# Side-chain substitutions in a minibinder against a nucleotidyltransferase domain-containing protein

A binding site made largely of loops poses a mixed chemical problem: a partner has to cover exposed nonpolar side chains while accommodating the charges and backbone groups between them. Such a site, on a nucleotidyltransferase domain-containing protein from Eubacteriales, was the target of a 92-residue helical minibinder. All structures and binding outcomes were computed, and none was measured.

Target sequence: MMFGINKKILDEIVYILSTDENIVNAYIFGSRARGDFKDYSDIDIALFVEDGNRSSTIAVDINEINCIYKFDIVMIKESTTKELLDNIRRDGVKIYQRS

Starting binder: NDLSPEEEAEDLALLSKHPEIYLEPFREKAERIREQIKKGVPAEEAEAVFKQLPRLLWYVAAIMKIEPDNKMAEEVYEQLKEAWQALEEQNQ

Predicted structure:
């Protein structure tokens, strides 16, 4: 199980991401990416977008997946802290790339 | 995306290890659904909200079986049943 996530759920996340052309790529980061997660750890997902001002239903769609996991979706914007960006750069694992 | 019996068993094992920890995210999700319904769910969004309720009720009911004295789990369960009824009435 990659990241400790059921494969069906991971595939559904990737499918949802693929439905929005504004999403350039996405990373799992934090404990799920490092491998030091607890069973109940959040699944942290960073979304890199083409247009940061464009509204999106992606976070809502992912959070509506019927599963035991809790998702923490972060859209990367100009206001995103350097600390957070460094965490993603250091530990992040890419799960989606736009074609 | 329905879970197989095997996937349900895996989730039950997780809930059995950490019932109170898992209850908190479920409580938060139940509260978000309740607030959505209070504001009025547009007809085009109602099916998505309906689809979340059976599995969430299933998880909370499982926690109630694991911890029969968990008052918070009982409250979340009743809140979800009330939310379901309210959503049905809005979308007649």
């Amino acid at each position: 199980m990659m990241f400790g996530i059921n494969k069906k759920i991971l595939d559904e996340i990737v499918y949802i991401l693929s439905t929005d052309e504004n999403i350039v790529n996405a990373y799992i980061f934090g404990s799920r990416a490092r491998g030091d997660f607890k069973d109940y750890s959040d699944i942290d997902i960073a979304l890199f977008v083409e247009d940061g001002n464009r509204s999106s239903t992606i976070a809502v769609d992912i959070n509506e997946i019927n599963c035991i996991y809790k998702f923490d979706i972060v859209m990367i914007k100009e206001s995103t802290t350097k600390e957070l960006l460094d965490n993603i750069r250091r530990d992040g694992v890419k799960i989606y790339q736009r074609s | 995306n329905d879970l197989s019996p095997e996937e349900e068993a895996e989730d039950l094992a997780l809930l059995s290890k950490h019932p109170e920890i898992y209850l908190e995210p479920f409580r938060e999700k139940a509260e978000r659904i309740r607030e959505q319904i209070k504001k009025g769910v547009p007809a085009e969004e109602a099916e998505a909200v309906f689809k979340q309720l059976p599995r969430l009720l299933w998880y909370v009911a499982a926690i109630m079986k694991i911890e029969p004295d968990n008052k918070m789990a009982e409250e979340v369960y009743e809140q979800l049943k009330e939310a379901w009824q309210a959503l049905e009435e809005q979308n007649q």

Below, target residues are always labelled as such, and all others belong to the binder. In the starting model, three binder helices met the target segment from Asn63 to Lys70, along with target Asn6, Lys8, Asp39 and Tyr40. Each mutant was made from the best design so far, the incumbent, and compared with it.

## Helices 1 and 3 opposite target Asn6 and Glu64 to Ile68

In Glu7Ala/Ala48Leu/Lys51Tyr, the replaced Glu7 had hydrogen-bonded to target Asn6 and formed a salt bridge with target Lys8. Ala48 had grazed target Glu64, and the Lys51 backbone had hydrogen-bonded to target Asn66. The mutant was a far poorer predicted binder than the starting design. It could not be placed reliably on the target, so lost polar contacts and added bulk on helix 3 remained equally possible causes.

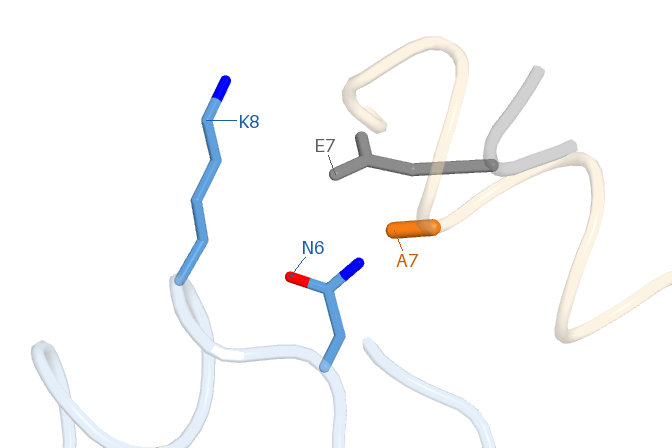
Glu7Ala beside target Asn6 and Lys8, with the old side chain in gray, the new one in orange and target residues in blue. The close-ups each come from a single predicted structure, whose polar contacts are dashed; the text follows the consensus of the predictions, so the two can differ.

Glu7Val/Gln52Arg replaced the same glutamate, together with a helix 3 glutamine that had rested against target Glu64. It outperformed the starting design in silico and became the incumbent. Val7 lay against target Asn6 and Ile9, and Arg52 formed a salt bridge with target Glu64. The binder shifted, bringing Leu3 to target Asn66 and Glu10 to target Asn6, while helix 2 lost its contacts with target Lys70 and Asn63. Either charge pairing or nonpolar packing could have supplied the gain.

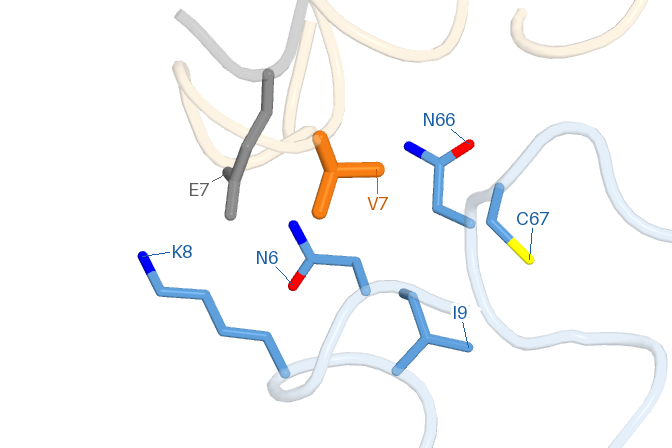
Glu7Val with target Asn6, Lys8 and Ile9.

Asp2Tyr/Val7Ile/Asp11Asn altered the new valine and two aspartates. Asp2, in the N-terminal loop, had hydrogen-bonded to target Asn66, while Asp11 on helix 1 had touched target Ile68 and bonded to its backbone. The mutant underperformed severely in silico. Tyr2 made no lasting contact, whereas Ile7 and Asn11 kept their predecessors' partners and Asn11 added target Cys67. His18 lost its packing against target Asp39, and Tyr59 its bond to the target Ile68 backbone. Removing either carboxylate may have been costly, but neither change was isolated.

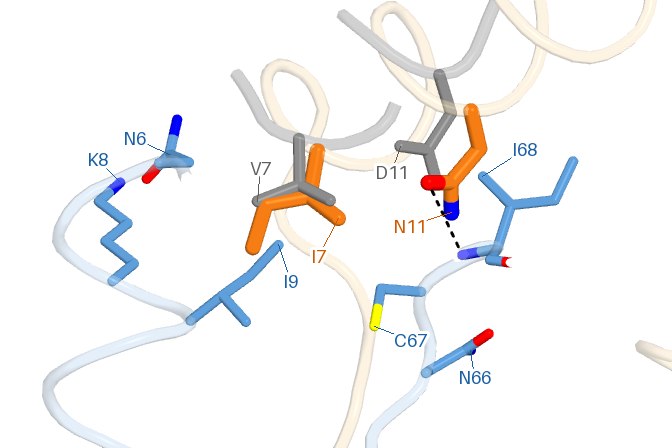
Val7Ile and Asp11Asn with target Asn6, Ile9, Cys67 and Ile68.

Of the residues replaced in Asn1Ser/Pro25Ile/Arg55Tyr, only Arg55 on helix 3 had engaged the target steadily, lying against target Asn66 and bonding to the target Glu64 backbone. This mutant was a better predicted binder, and all three substitutions were carried forward. Ser1 remained free, Tyr55 covered target Asn66, and Ile25 on helix 2 reached target Lys70. Nearby, Phe26 met target Ile68, Glu28 regained its salt bridge with target Lys70, and Lys29 bonded to the target Cys67 backbone. Replacing a proline within helix 2 may have seated that helix better, although the credit could not be divided.

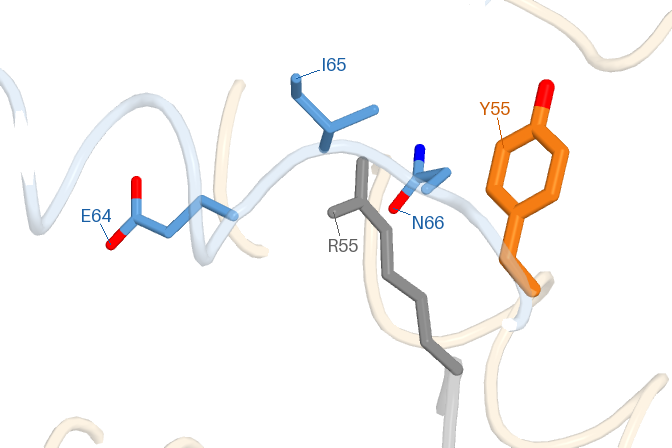
Arg55Tyr with target Glu64, Ile65 and Asn66.

## Polar contacts around the target loops

Ser1Gly/Lys29Arg changed the free N-terminal residue and a helix 2 lysine that had hydrogen-bonded to the backbone of target Cys67 and Tyr69. The result was a much poorer predicted binder. Arg29 made the same bonds and Gly1 stayed unengaged, so the contacts did not explain the decline.

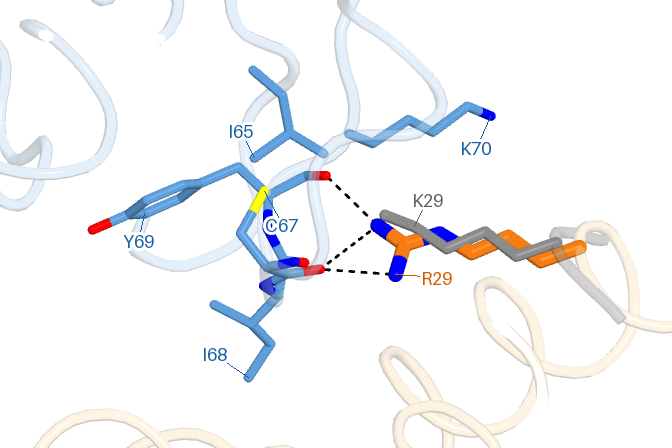
Lys29Arg with target Cys67, Ile68, Tyr69 and Lys70.

Glu6Asn/Val7Glu/Lys51Thr involved marginal contacts: Glu6 and Val7 had only brushed target Asn6, as had Lys51 target Asn66. It underperformed the incumbent in silico. The restored Glu7 hydrogen-bonded to target Asn6, the binder's own Asn6 had no stable partner, and Thr51 remained peripheral. The Asp2 backbone gained a bond to target Lys8, but Glu10, Lys29 and Tyr59 lost bonds to target Asn6, Cys67 and Ile68, respectively. These losses may have outweighed the gains.

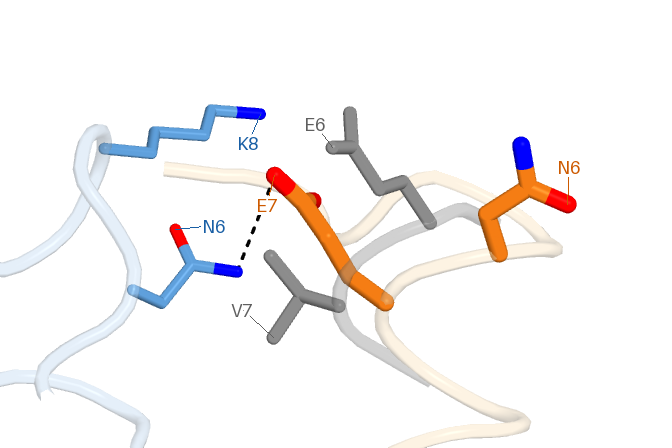
Val7Glu and Glu6Asn with target Asn6 and Lys8.

Tyr22Phe removed the hydroxyl from a helix 2 residue that had bonded to the target Asp39 backbone and lain against target Tyr40 and Ile68. Predicted binding was essentially unchanged, and the incumbent was retained. Phe22 kept the ring contacts without the hydrogen bond, while Ser1 bonded to target Glu12 and Val7 settled against target Asn6. The ring therefore appeared to matter more than its hydroxyl.

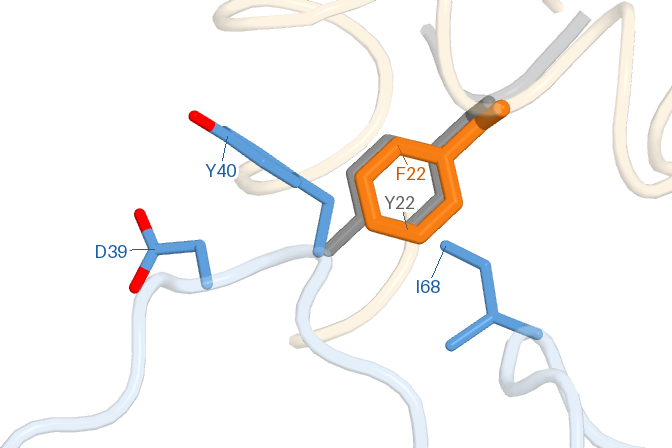
Tyr22Phe with target Asp39, Tyr40 and Ile68.

Glu10Ala/Arg52Tyr replaced the side chains that had hydrogen-bonded to target Asn6 and paired with the charge of target Glu64, respectively. The mutant performed on a par with the incumbent in silico and was not adopted. Ala10 was disengaged, but Tyr52 still lay against target Glu64, which gained a hydrogen bond from Gln36. Lys29 lost its bond to target Cys67. The original polar interactions seemed replaceable, perhaps because water competes for such groups.

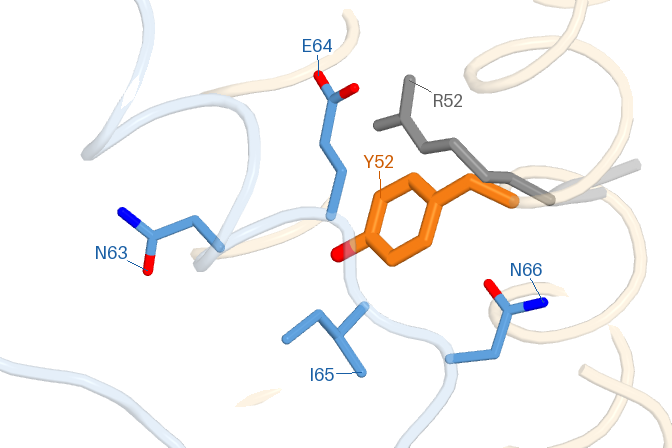
Arg52Tyr with target Asn63, Glu64, Ile65 and Asn66.

## Helix 2 along target Tyr40 and Lys70

In Leu15Tyr/Ile21Leu/Tyr22His, the original Leu15 had contacted target Ile68, Ile21 had contacted target Tyr40, and Tyr22 had spanned both while bonding to the target Asp39 backbone. This was a far poorer predicted binder. No dependable bound arrangement emerged. A larger side chain at position 15 or a more polar ring at 22 could have disrupted the nonpolar packing.

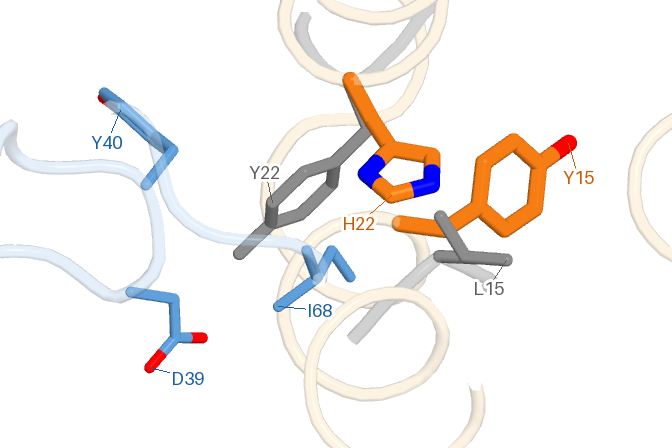
Tyr22His and Leu15Tyr, with the mutant superimposed on the incumbent's pose, beside target Asp39, Tyr40 and Ile68.

Glu6Asn/Ile21Val/Glu28Asp shortened three side chains: Glu6 at the edge of target Asn6, Ile21 against target Tyr40, and Glu28, the salt-bridge partner of target Lys70. In silico it underperformed by a wide margin. Val21 still met target Tyr40, but binder Asn6 had no consistent contact and Asp28 scarcely reached target Lys70. Aspartate, one methylene shorter than glutamate, probably could not span the gap, although the other substitutions may have contributed.

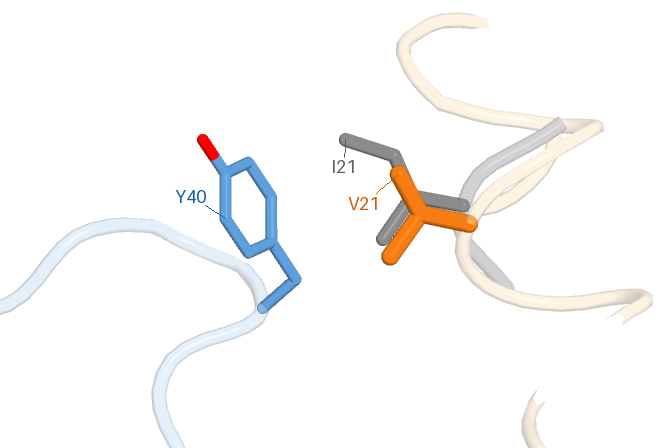
Ile21Val with target Tyr40.

Lys17Arg/Tyr22Phe/Ile25Lys again removed the hydroxyl bonded to target Asp39, and also replaced Lys17, which had paired with that aspartate, and Ile25, which had leaned on target Lys70. The mutant was a poorer predicted binder. Arg17 kept the salt bridge, Phe22 kept the ring contacts, and Lys25 paired with target Asp42. The binder moved, gaining contacts at target Asn6 and Ile9 but losing those of Leu14, Glu28 and Lys29 with target Ile68, Lys70 and Cys67, respectively. Because Tyr22Phe alone had been neutral, a positive charge placed near target Lys70 was a plausible cause.

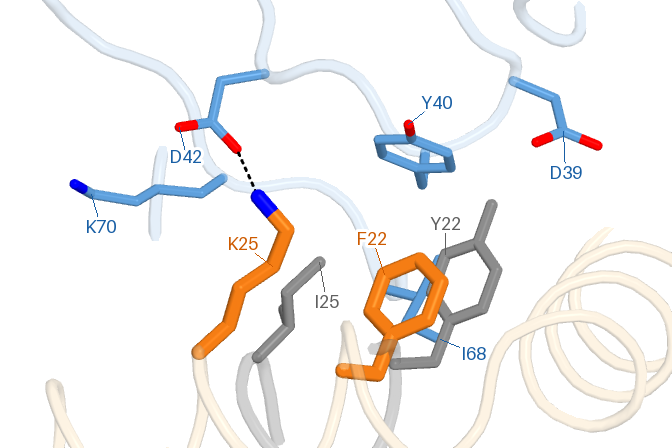
Tyr22Phe and Ile25Lys with target Asp39, Tyr40, Asp42, Ile68 and Lys70.

## Packing around target Ile68 and Tyr40

Phe26Ile exchanged a helix 2 ring that had rested on target Ile68 for a smaller, branched side chain. It underperformed in silico. Ile26 still touched target Ile68, but Leu14 no longer did, and Lys29 lost its bond to target Cys67. New contacts by Leu3 and Val7 did not compensate, suggesting that the ring supported the surrounding packing better.

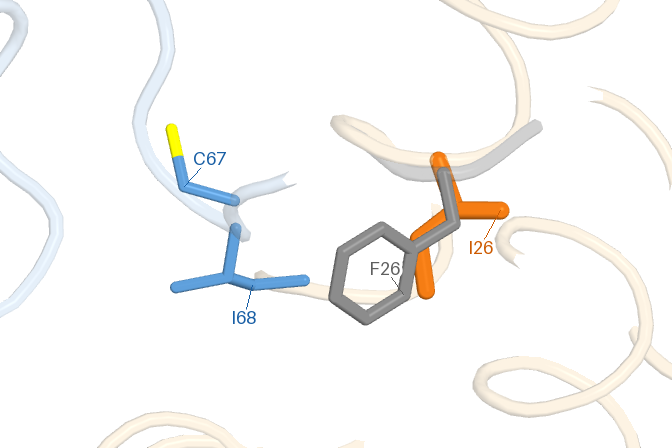
Phe26Ile with target Cys67 and Ile68.

Asp11Glu lengthened a helix 1 side chain that had abutted target Ile68, preserving its charge. The mutant proved a much poorer predicted binder. Glu11 contacted target Cys67 and Ile68 and bonded to the latter's backbone, and Leu3 and Val7 again gained contacts. However, Ile25 parted from target Lys70, and Lys29 lost its bond to target Tyr69. The extra length may have favored helix 1 contacts at the expense of helix 2.

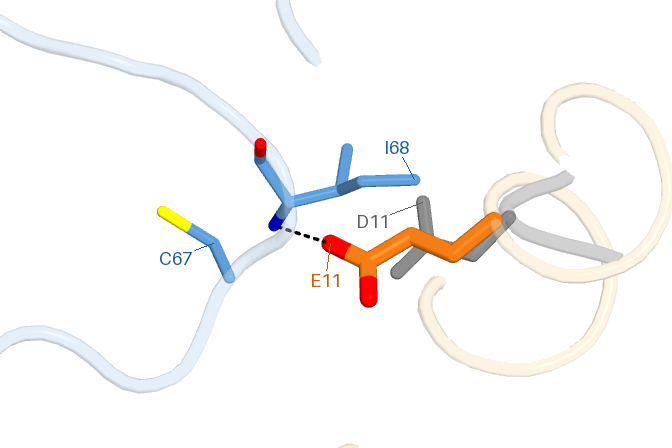
Asp11Glu with target Cys67 and Ile68.

Ile21Pro replaced the residue that had lain against target Tyr40 near the start of helix 2. The mutant outperformed the incumbent in silico and took its place. Pro21 met the same tyrosine, and no change in contacts accounted for the gain. Proline is well tolerated in the first turn of a helix and stacks favorably with aromatic rings, so it may have steadied the local geometry.

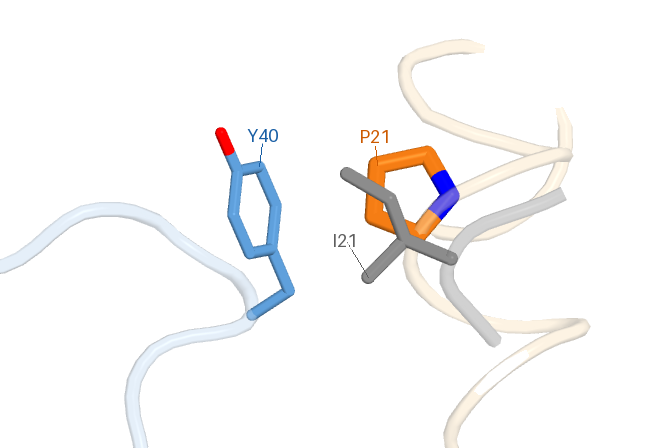
Ile21Pro with target Tyr40.

Tyr22Phe was then tested next to Pro21, where the tyrosine still bonded to the target Asp39 backbone and touched target Tyr40 and Ile68. The mutant was a comparable predicted binder, and Tyr22 was kept. Phe22 lay against all three target residues, although Leu15 lost contact with target Ile68, and Lys29 and Tyr59 lost bonds to target Cys67 and Ile68. The hydroxyl again seemed dispensable.

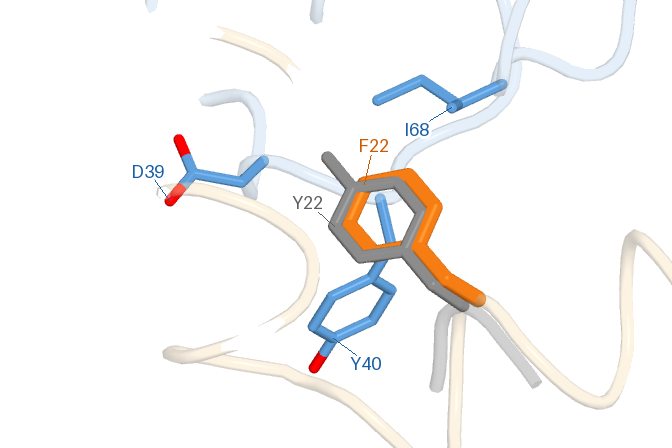
Tyr22Phe beside target Asp39, Tyr40 and Ile68.

Leu15Phe enlarged a helix 1 side chain that had sat against target Ile68. It greatly underperformed the incumbent in silico, and no reliable complex was obtained. Together with the earlier mutant containing Leu15Tyr, this suggested that the space fitted leucine but could not accommodate an aromatic ring.

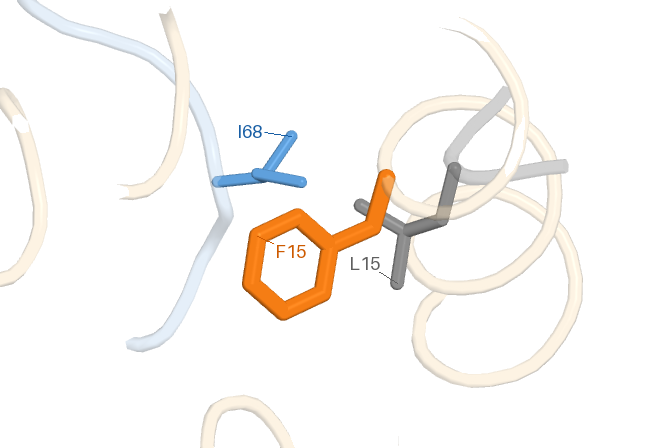
Leu15Phe with target Ile68.

## The interface as a whole

The best design carried Asn1Ser/Glu7Val/Ile21Pro/Pro25Ile/Gln52Arg/Arg55Tyr. It was a far better predicted binder than the starting design, and its interface was modelled with confidence.

Final binder: SDLSPEVEAEDLALLSKHPEPYLEIFREKAERIREQIKKGVPAEEAEAVFKRLPYLLWYVAAIMKIEPDNKMAEEVYEQLKEAWQALEEQNQ

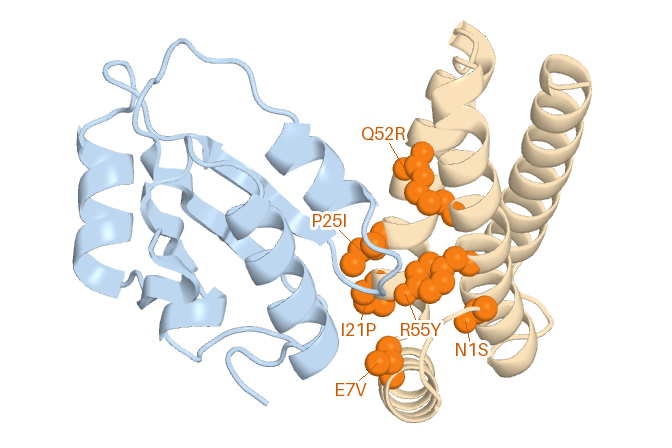
The final complex, with the target in pale blue, the binder in pale orange and side chains that differ from the start as orange spheres.

The predictions favored a closely fitted shell around target Ile68, formed by Asp11, Leu14, Leu15, Tyr22, Phe26 and Tyr59. They preferred a short acid at position 11, leucine at 15 and an aromatic ring at 26, and accepted tyrosine or phenylalanine at 22. Proline at 21 suited target Tyr40, while Lys17 and His18 engaged target Asp39. The favored designs met target Lys70 with nonpolar Ile25 and the long acid Glu28, and the adjacent target backbone with Lys29. Val7, Arg52 and Tyr55 accompanied gains without being tested alone, and positions 10 and 52 tolerated joint replacement.

The predictions disfavored aromatic bulk at 15, lengthening Asp11 and replacing Phe26 with isoleucine. Evidence from combined substitutions also argued against lysine at 25, aspartate at 28 and arginine at 29. An added hydrogen bond or salt bridge did not by itself signal better predicted binding, and had to be weighed against the contacts lost elsewhere.